Side-chain substitutions in a minibinder against Schistosoma regulator of microtubule dynamics protein 1

The binder covered a largely helical surface of regulator of microtubule dynamics protein 1 from Schistosoma, where a patch of aromatic and aliphatic side chains was bordered by polar loops and acidic residues. All structures and effects on binding described here were computed, and none was measured.

Target sequence: MNAAKKAMEKNPNHANSLTWYGILWDEHNNLKGFLERFKNISELYDIWIRSEKADPNNFITESSLGIWYFIMTDVYRTKPELFKGTKYTGSEFSYESALKHMLKCEELAPMRSVITLAYLAKCYARLGQKDKAKEYGLKVLNYPAHHVEADEAKEEVKELLQTSK

Starting binder sequence: MDYRIIRRLLRALRHRYRLLQEQIQDPDDPYGSESPDLREIAREMRELLNELEAAYREARAEARRARRRR

The two are predicted to dock like this:
Amino acid sequence: MNAAKKAMEKNPNHANSLTWYGILWDEHNNLKGFLERFKNISELYDIWIRSEKADPNNFITESSLGIWYFIMTDVYRTKPELFKGTKYTGSEFSYESALKHMLKCEELAPMRSVITLAYLAKCYARLGQKDKAKEYGLKVLNYPAHHVEADEAKEEVKELLQTSK
Amino acid sequence: MDYRIIRRLLRALRHRYRLLQEQIQDPDDPYGSESPDLREIAREMRELLNELEAAYREARAEARRARRRR
């Protein structure tokens, strides 16, 4: 936590470090559950926007912003009451915004992030674009990885493509 | 917390840790000048991985005990 605060205060030349500190902080909140994660997602946005402005070509930052928009749009669709008393009105959230950041991530670093590819498939499915959802779903299924973390993305995508009909 | 949820979080965190390590270990990575900061973040992320792994093992053991009690 001290490292994230330090990066936020002092060094625009370390925009990538700022992005990774945001990711680390989000993961800490994930251990505490969704509501704790949700309480901090607004400040994470500010961190990642600052990083994007300082370095617009960082695929890690674009993936993080894409996920931010995806989660917030899903939460607003299913539990809009959580936004009462917040600064958000709902008009800020769309799957199109998530998609834009995820596509930029993939353009900057093709096939480097199986998480981003899985979110691309999910975004297109949410938008009703089945052919595109299948396209990115296949990229996830064929991702050249031996790691357990890729297997979870592949299982999620298999379920997604089976139900998108 | 359900061990299946912890497993998903653990897998996502491992993927991010791998990406971070790729940046740290690649001498041609454009962010090499940030290497001391990135190594500090990686150390903290590894500590978090250890915590999540321990939580996974405990949640799985509890699920096994609960199933046998039924």
């Amino acid at each position: 936590m001290n490292a994230a605060k330090k990066a936020m205060e002092k060094n625009p030349n370390h925009a990538n470090s700022l992005t990774w500190y945001g990711i680390l902080w989000d993961e800490h909140n994930n251990l505490k559950g969704f509501l704790e994660r949700f309480k901090n997602i607004s400040e994470l946005y500010d961190i990642w926007i600052r990083s994007e402005k300082a370095d617009p070509n960082n695929f890690i930052t674009e993936s993080s912003l894409g996920i931010w928009y995806f989660i917030m749009t899903d939460v607003y669709r299913t539990k809009p009451e959580l936004f009462k008393g917040t600064k958000y009105t709902g008009s800020e959230f769309s799957y199109e915004s998530a998609l834009k950041h995820m596509l930029k991530c993939e353009e900057l670093a093709p096939m480097r992030s199986v998480i981003t590819l899985a979110y691309l498939a999910k975004c297109y499915a949410r938008l009703g674009q089945k052919d595109k959802a299948k396209e990115y779903g296949l990229k996830v299924l064929n991702y050249p990885a031996h790691h357990v973390e890729a297997d979870e993305a592949k299982e999620e995508v298999k379920e997604l493509l089976q139900t998108s009909k | 917390m359900d061990y299946r949820i912890i497993r998903r979080l653990l897998r996502a965190l491992r993927h991010r840790y791998r990406l971070l390590q790729e940046q740290i270990q690649d001498p041609d990575d454009p962010y090499g000048s940030e290497s001391p900061d990135l190594r500090e973040i990686a150390r903290e992320m590894r500590e978090l991985l250890n915590e999540l792994e321990a939580a996974y093992r405990e949640a799985r053991a509890e699920a096994r005990r609960a199933r046998r009690r039924r």

The 70-residue binder formed two helices joined by a loop. Its first helix brought arginines to the target's E149 and E152 and leucines to the target's W20, while its second helix ran along the target's S17, W20, L24 and L31. Each variant was made from the best design so far, termed the current lead, and compared with it. Substitutions always refer to the binder.

Introduced together, R8Q, L13D and L38R were predicted to be a major setback for binding. The binder's R8 had rested against the target's E152, L13 against E27 and L38 against S17, but the variant could not be placed reliably on the target. Removing a positive charge near one glutamate and adding a negative charge near another may both have been unfavorable, although no substitution could be blamed individually.

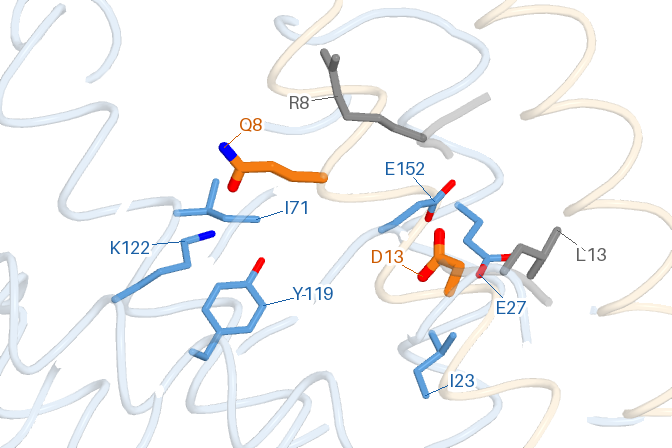
L13D and R8Q with target residues including E27 and E152; old side chains are gray, new ones orange and target residues blue. Each close-up shows one of several predicted models, with close polar atoms joined by dashes; the text counts only contacts that most of the models share.

The sequence containing Q23V, L38R and L48Y was predicted to bind much more loosely. It too lacked a dependable docked structure. Valine could not reproduce the hydrogen bonds from the binder's Q23 to the target's N16 and W20, and tyrosine may have been too bulky where L48 had met the target's E27, H28 and L31. L38R, shared with the previous variant, was another possible cause.

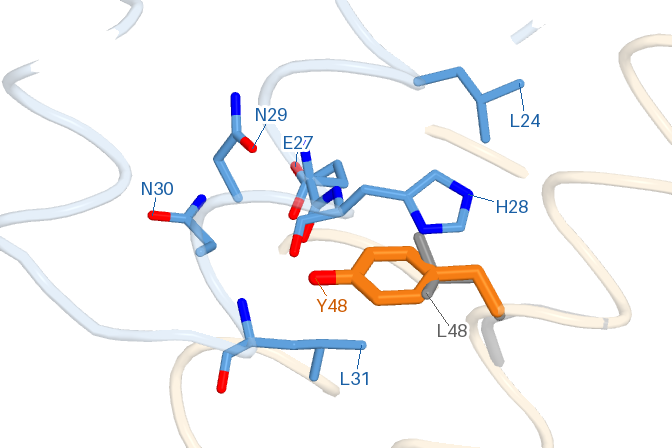
L48Y laid onto the earlier design's pose, with target residues L24 and E27 to L31.

What L52R did, in the model, was boost binding. The leucine had touched only the target's L31. Arginine kept that contact, added a salt bridge and a backbone hydrogen bond to the target's E27, and hydrogen-bonded to N30. Its long stem and charged tip probably suited a site where a leucine adjoined polar groups. Elsewhere, the binder's R7 gained a salt bridge to the target's E152. This variant became the current lead.

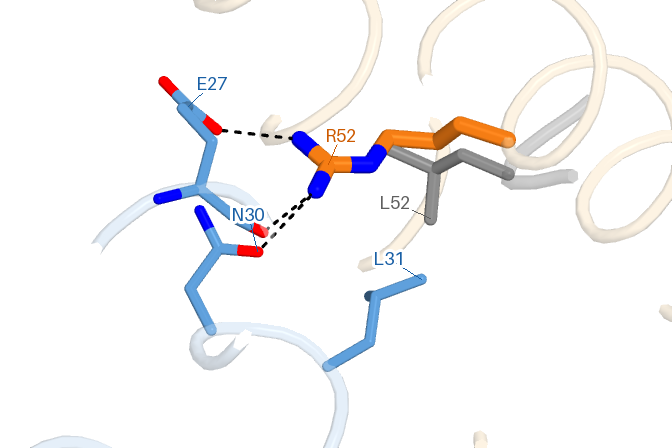
L52R with target residues E27, N30 and L31.

The binder with L13V, R16N and L38Q was predicted to be far weaker than the current lead. V13 still touched the target's E27, but N16 of the binder replaced a salt bridge to that residue with a hydrogen bond, and Q38 only grazed the target around S17. The binder shifted, losing the salt bridge from its R11 to the target's E152 and the contact from its L19 to the target's I60. The penalty may therefore have reflected altered seating of the whole binder.

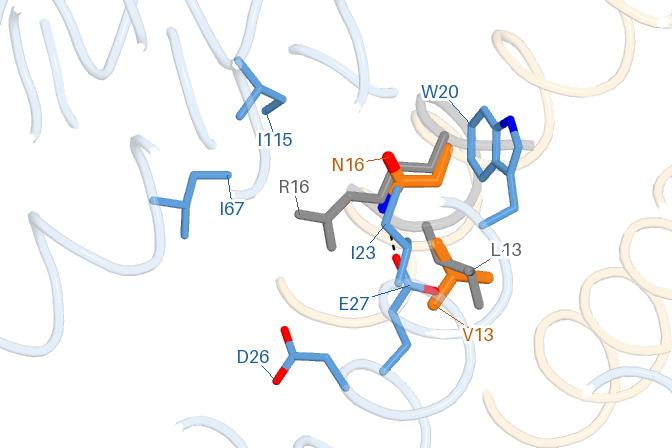
R16N and L13V with target residues including W20, I23, D26 and E27.

The H15Q substitution spared predicted affinity for the target. Histidine had lain against the target's S113, V114, I115 and E149 and hydrogen-bonded to the V114 backbone. Glutamine kept only the contacts with I115 and E149, suggesting that the others contributed little. The current lead was retained.

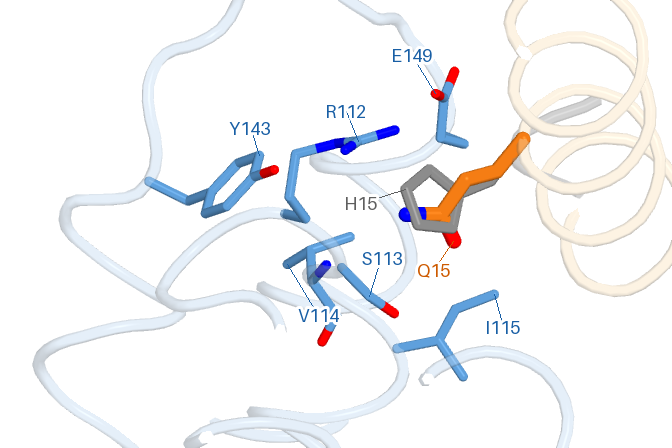
H15Q with target residues including S113, V114, I115 and E149.

Given R11A, L48I and R52M, the model expected improved binding. Alanine stayed against the target's E149 and E152 but gave up the salt bridge to E152. Isoleucine kept the contacts with the target's E27 and H28 and also reached L24, while methionine retained L31 and lost the arginine's polar bonds. Elsewhere, the binder's R8 met the target's E156 and its H15 hydrogen-bonded to S113. Better nonpolar fit may have outweighed the lost salt bridges, but the contributions could not be separated. All three substitutions were carried forward in the new current lead.

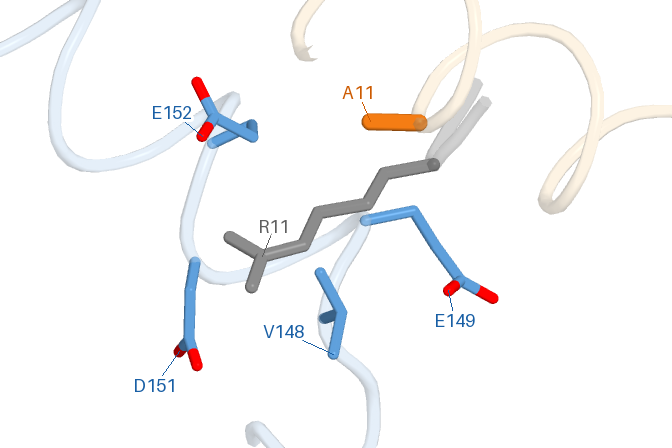
R11A with target residues V148, E149, D151 and E152.

In combination, R7K, Q23L and E44I amounted to a severe setback for predicted binding. No reliable complex emerged. The binder's R7 had formed a salt bridge with the target's E152, and its E44 had lain against L24. Lysine preserved the charge at position 7, whereas leucine at position 23 could not hydrogen-bond to the target's N16 and W20, making that substitution a plausible but unproven cause.

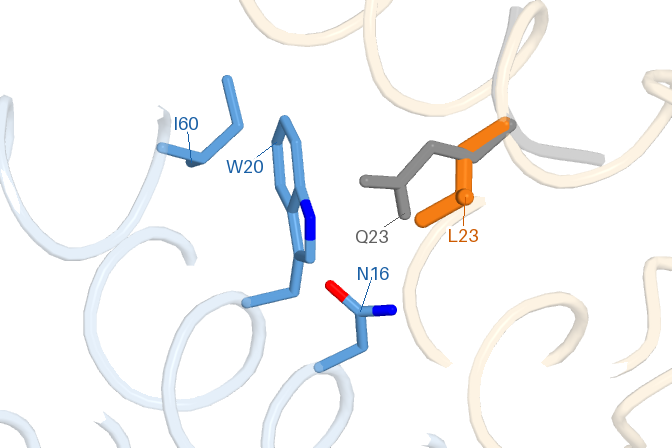
Q23L with target residues N16, W20 and I60.

The sequence containing A12H bound with essentially unchanged tightness in the model. Alanine had scarcely reached the target's E27, whereas the larger histidine lay against I115 and Y119. The binder's Y31 meanwhile lost contact with the target's N58, and its E34 lost a hydrogen bond to N16, which may have offset any gain. The substitution was not kept.

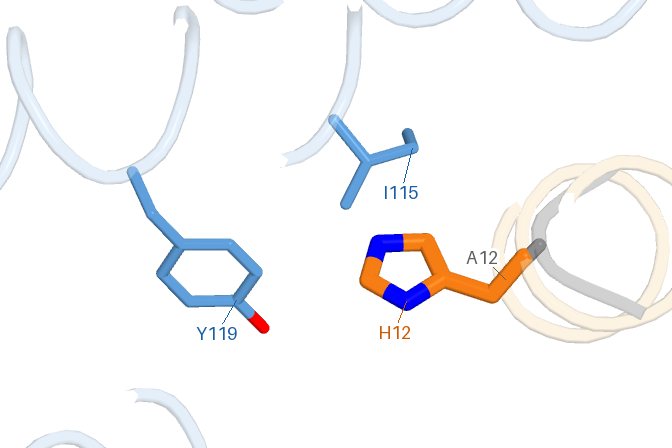
A12H with target residues I115 and Y119.

H15Q, tried again in the current lead, basically left predicted binding as it was. This time glutamine preserved the histidine's hydrogen bond to the target's S113 and its contacts with I115 and E149, and added hydrogen bonds to the backbone of V114 and I115. The binder's Y31 lost a hydrogen bond to the target's N58. Either polar side chain appeared adequate at position 15, and histidine stayed.

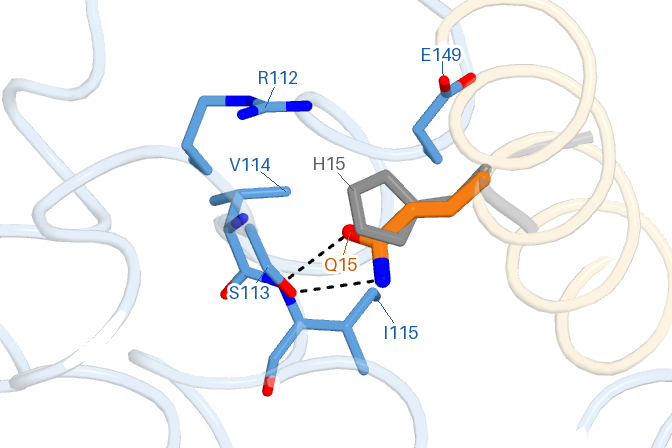
H15Q with target residues R112 to I115 and E149.

The binder with E44K was computed to be comparable to the current lead. Glutamate and lysine both rested against the target's L24. Because reversing the charge made little difference, the contact probably relied on the aliphatic stem common to both. The current lead was unchanged.

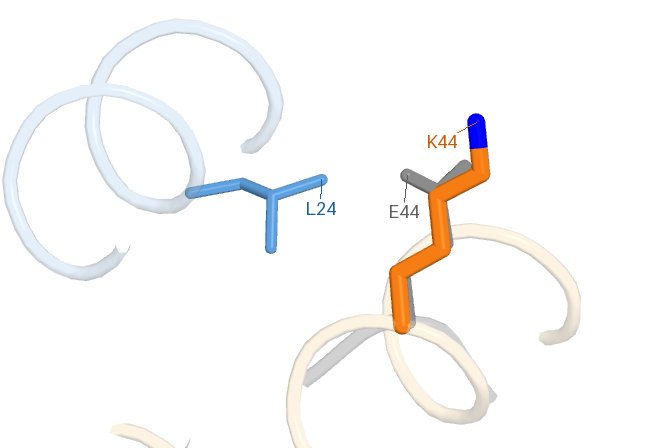
E44K with target residue L24.

The R18K substitution had little effect on predicted affinity. Arginine had touched the target's H147 and formed a salt bridge with E149, whereas lysine hydrogen-bonded to H147 alone. That particular salt bridge thus seemed dispensable, at least while a positive side chain remained nearby. Lysine was not adopted.

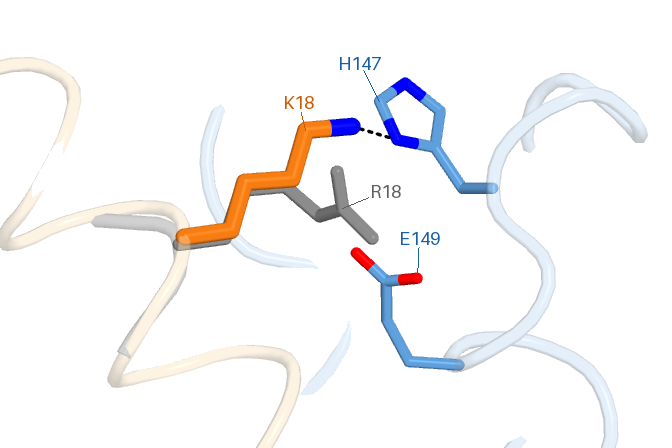
R18K with target residues H147 and E149.

Given R16N alone, the model expected unaltered binding. Arginine had formed salt bridges with the target's D26 and E27 but also lay close to the like-charged R37. Asparagine touched the target's W20 and I23 and hydrogen-bonded to E27, so relief of repulsion may have balanced the lost attraction. The substitution was not kept, but it suggested that the earlier penalty with L13V and L38Q arose from those partners or from the combination.

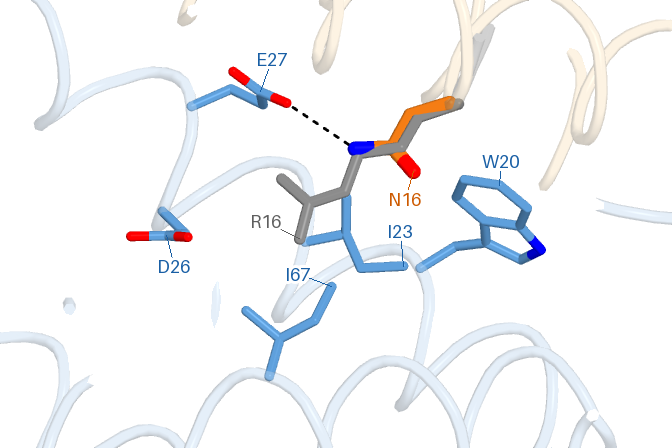
R16N with target residues W20, I23, D26, E27 and I67.

Introduced into this binder, L9Y, A11E and E22F were a large predicted setback. The model found no trustworthy placement for the variant. The binder's L9 had touched the target's N30, its A11 had faced E149 and E152, and its E22 had paired with R112. A glutamate among acidic neighbors and the removal of a salt bridge were both plausible liabilities, as was the added aromatic bulk.

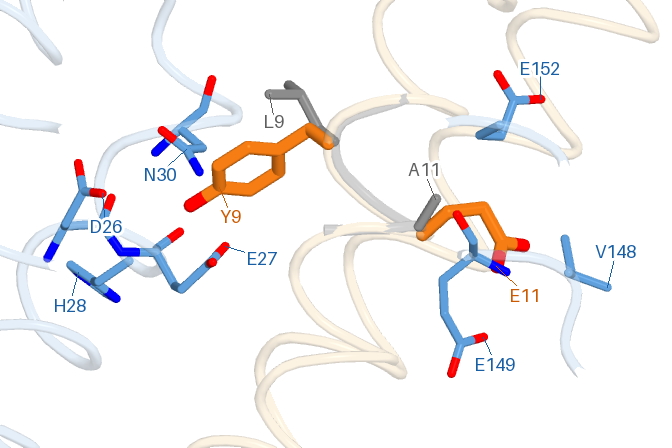
L9Y and A11E laid onto the earlier design's pose, with target residues including N30, E149 and E152.

The sequence containing L13Y, R16Y and I48H was expected to bind far more loosely. Y13 extended to the target's L24 as well as E27, and Y16 touched W20, I23, E27 and I115 but lacked the arginine's salt bridges. H48 lost the isoleucine's contacts with the target's L24, E27 and H28 and merely brushed L31, while the binder's E34 lost a backbone hydrogen bond to the target's S17. The larger rings may have disturbed the seating of the second helix.

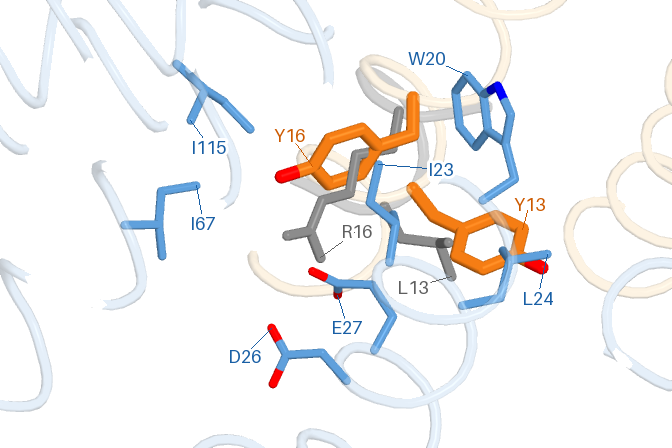
R16Y and L13Y with target residues including W20, I23, L24, E27 and I115.

What E51Q did was leave modelled binding about where it had been. Glutamate had rested against the target's L31, which glutamine hardly reached, and the binder's E34 lost a hydrogen bond to the target's N16. Position 51 appeared peripheral, with no evident need for a charge. The current lead stood.

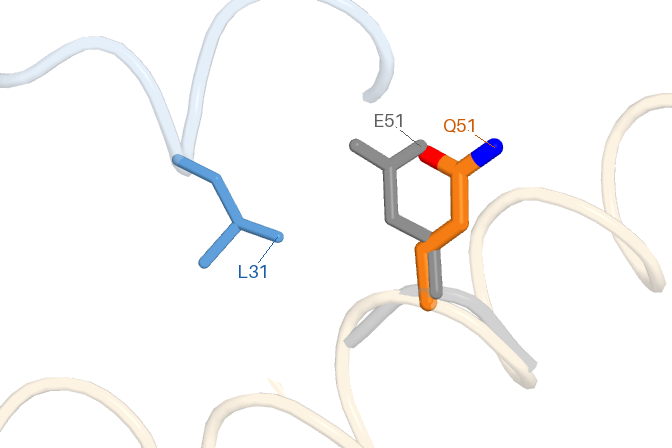
E51Q with target residue L31.

The binder with L20E was a far weaker predicted binder than the current lead. Leucine had lain against the target's W20, and with glutamate in its place no credible complex was obtained. As the only substitution, L20E accounted for the loss, most likely because it forced a carboxylate into a hydrophobic environment beside the indole ring.

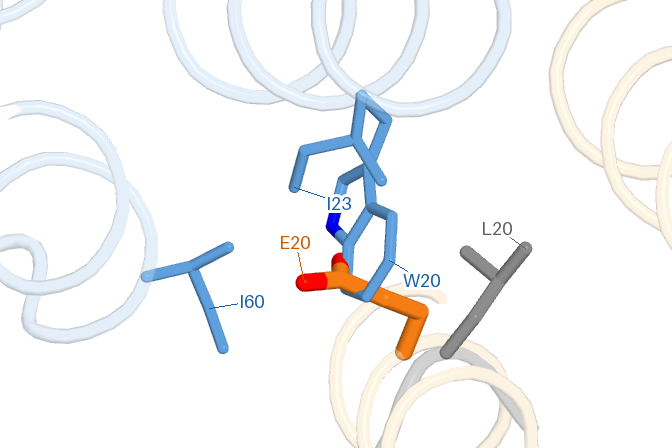
L20E laid onto the earlier design's pose, with target residues W20, I23 and I60.

Together, I6Y, Q23A and E44V severely compromised predicted affinity. The variant's position on the target was left uncertain. The binder's I6 had made no consistent target contact, so the contacts offered no explanation for any effect there. Alanine removed the means of hydrogen-bonding to the target's N16 and W20, and valine shortened the side chain facing L24. Either could have contributed.

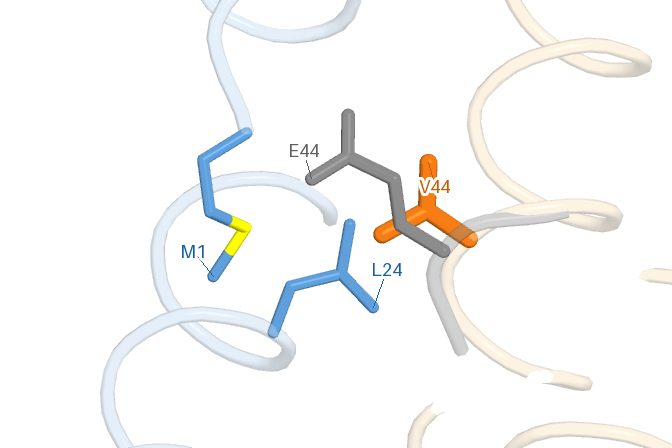
E44V with target residues M1 and L24.

Given R18Q, E34Q and E44V, the model expected greatly diminished binding. Again it produced no reliable arrangement. The binder's E34 had touched the target's H14 and hydrogen-bonded to N16 and S17, including the S17 backbone, and a neutral amide may have been a poorer acceptor there. However, R18Q also removed a positive charge near the target's E149, and E44V recurred from the previous variant, so the cause remained unresolved.

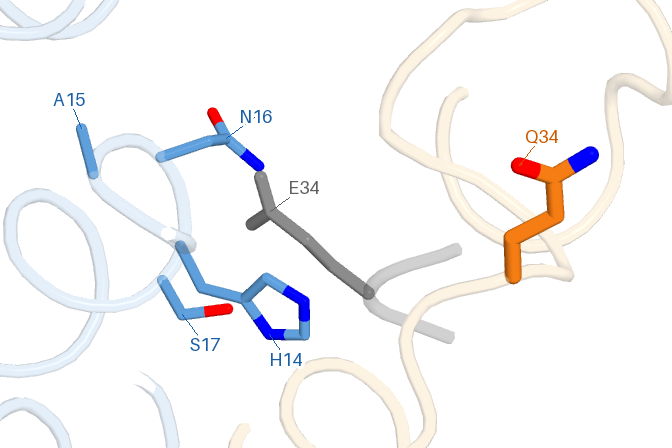
E34Q laid onto the earlier design's pose, with target residues H14 to S17.

The best design overall carried R11A, L48I and L52M, the last reached by way of arginine. It was predicted to bind far better than the starting design, and its interface was modelled with confidence.

Final binder sequence: MDYRIIRRLLAALRHRYRLLQEQIQDPDDPYGSESPDLREIAREMREILNEMEAAYREARAEARRARRRR

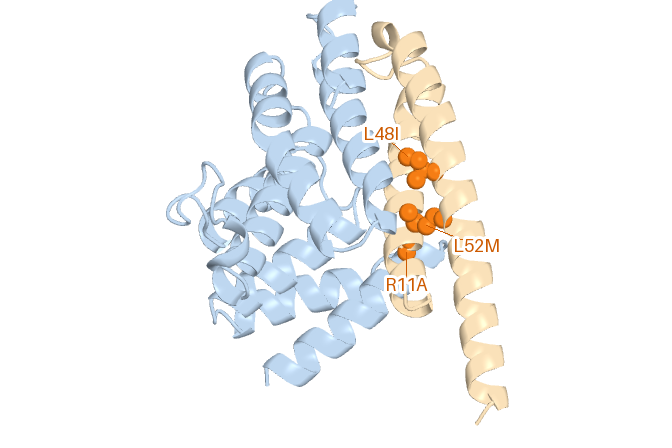
The final complex, with the target pale blue, the binder pale orange and side chains that differ from the start as orange spheres.

The predictions favored a nonpolar core over the target's W20 and L24, supplied by the binder's L19, L20, L38, I41, M45 and I48. Only position 20 was probed alone, and there leucine was strongly preferred to glutamate. Beside the target's L31, position 52 favored arginine over leucine and accepted methionine in the best design. Around this core, the favored design kept the binder's Q23 and E34 bonded to the target's N16, W20 and S17, its E22 paired with R112, and its R7 and R8 facing E152 and E156, with a small alanine at position 11. Binder positions 12, 15, 16, 18, 44 and 51 each tolerated the polar or charged replacement tried alone, without predicted gain.

The predictions argued most directly against a negative charge beside the target's W20. They also disfavored variants that put acids near the target's glutamates, polar residues at binder position 38, nonpolar residues at 23, rings at 48, or valine or isoleucine at 44, or that replaced L13 or E34, although these warnings all rested on combined substitutions.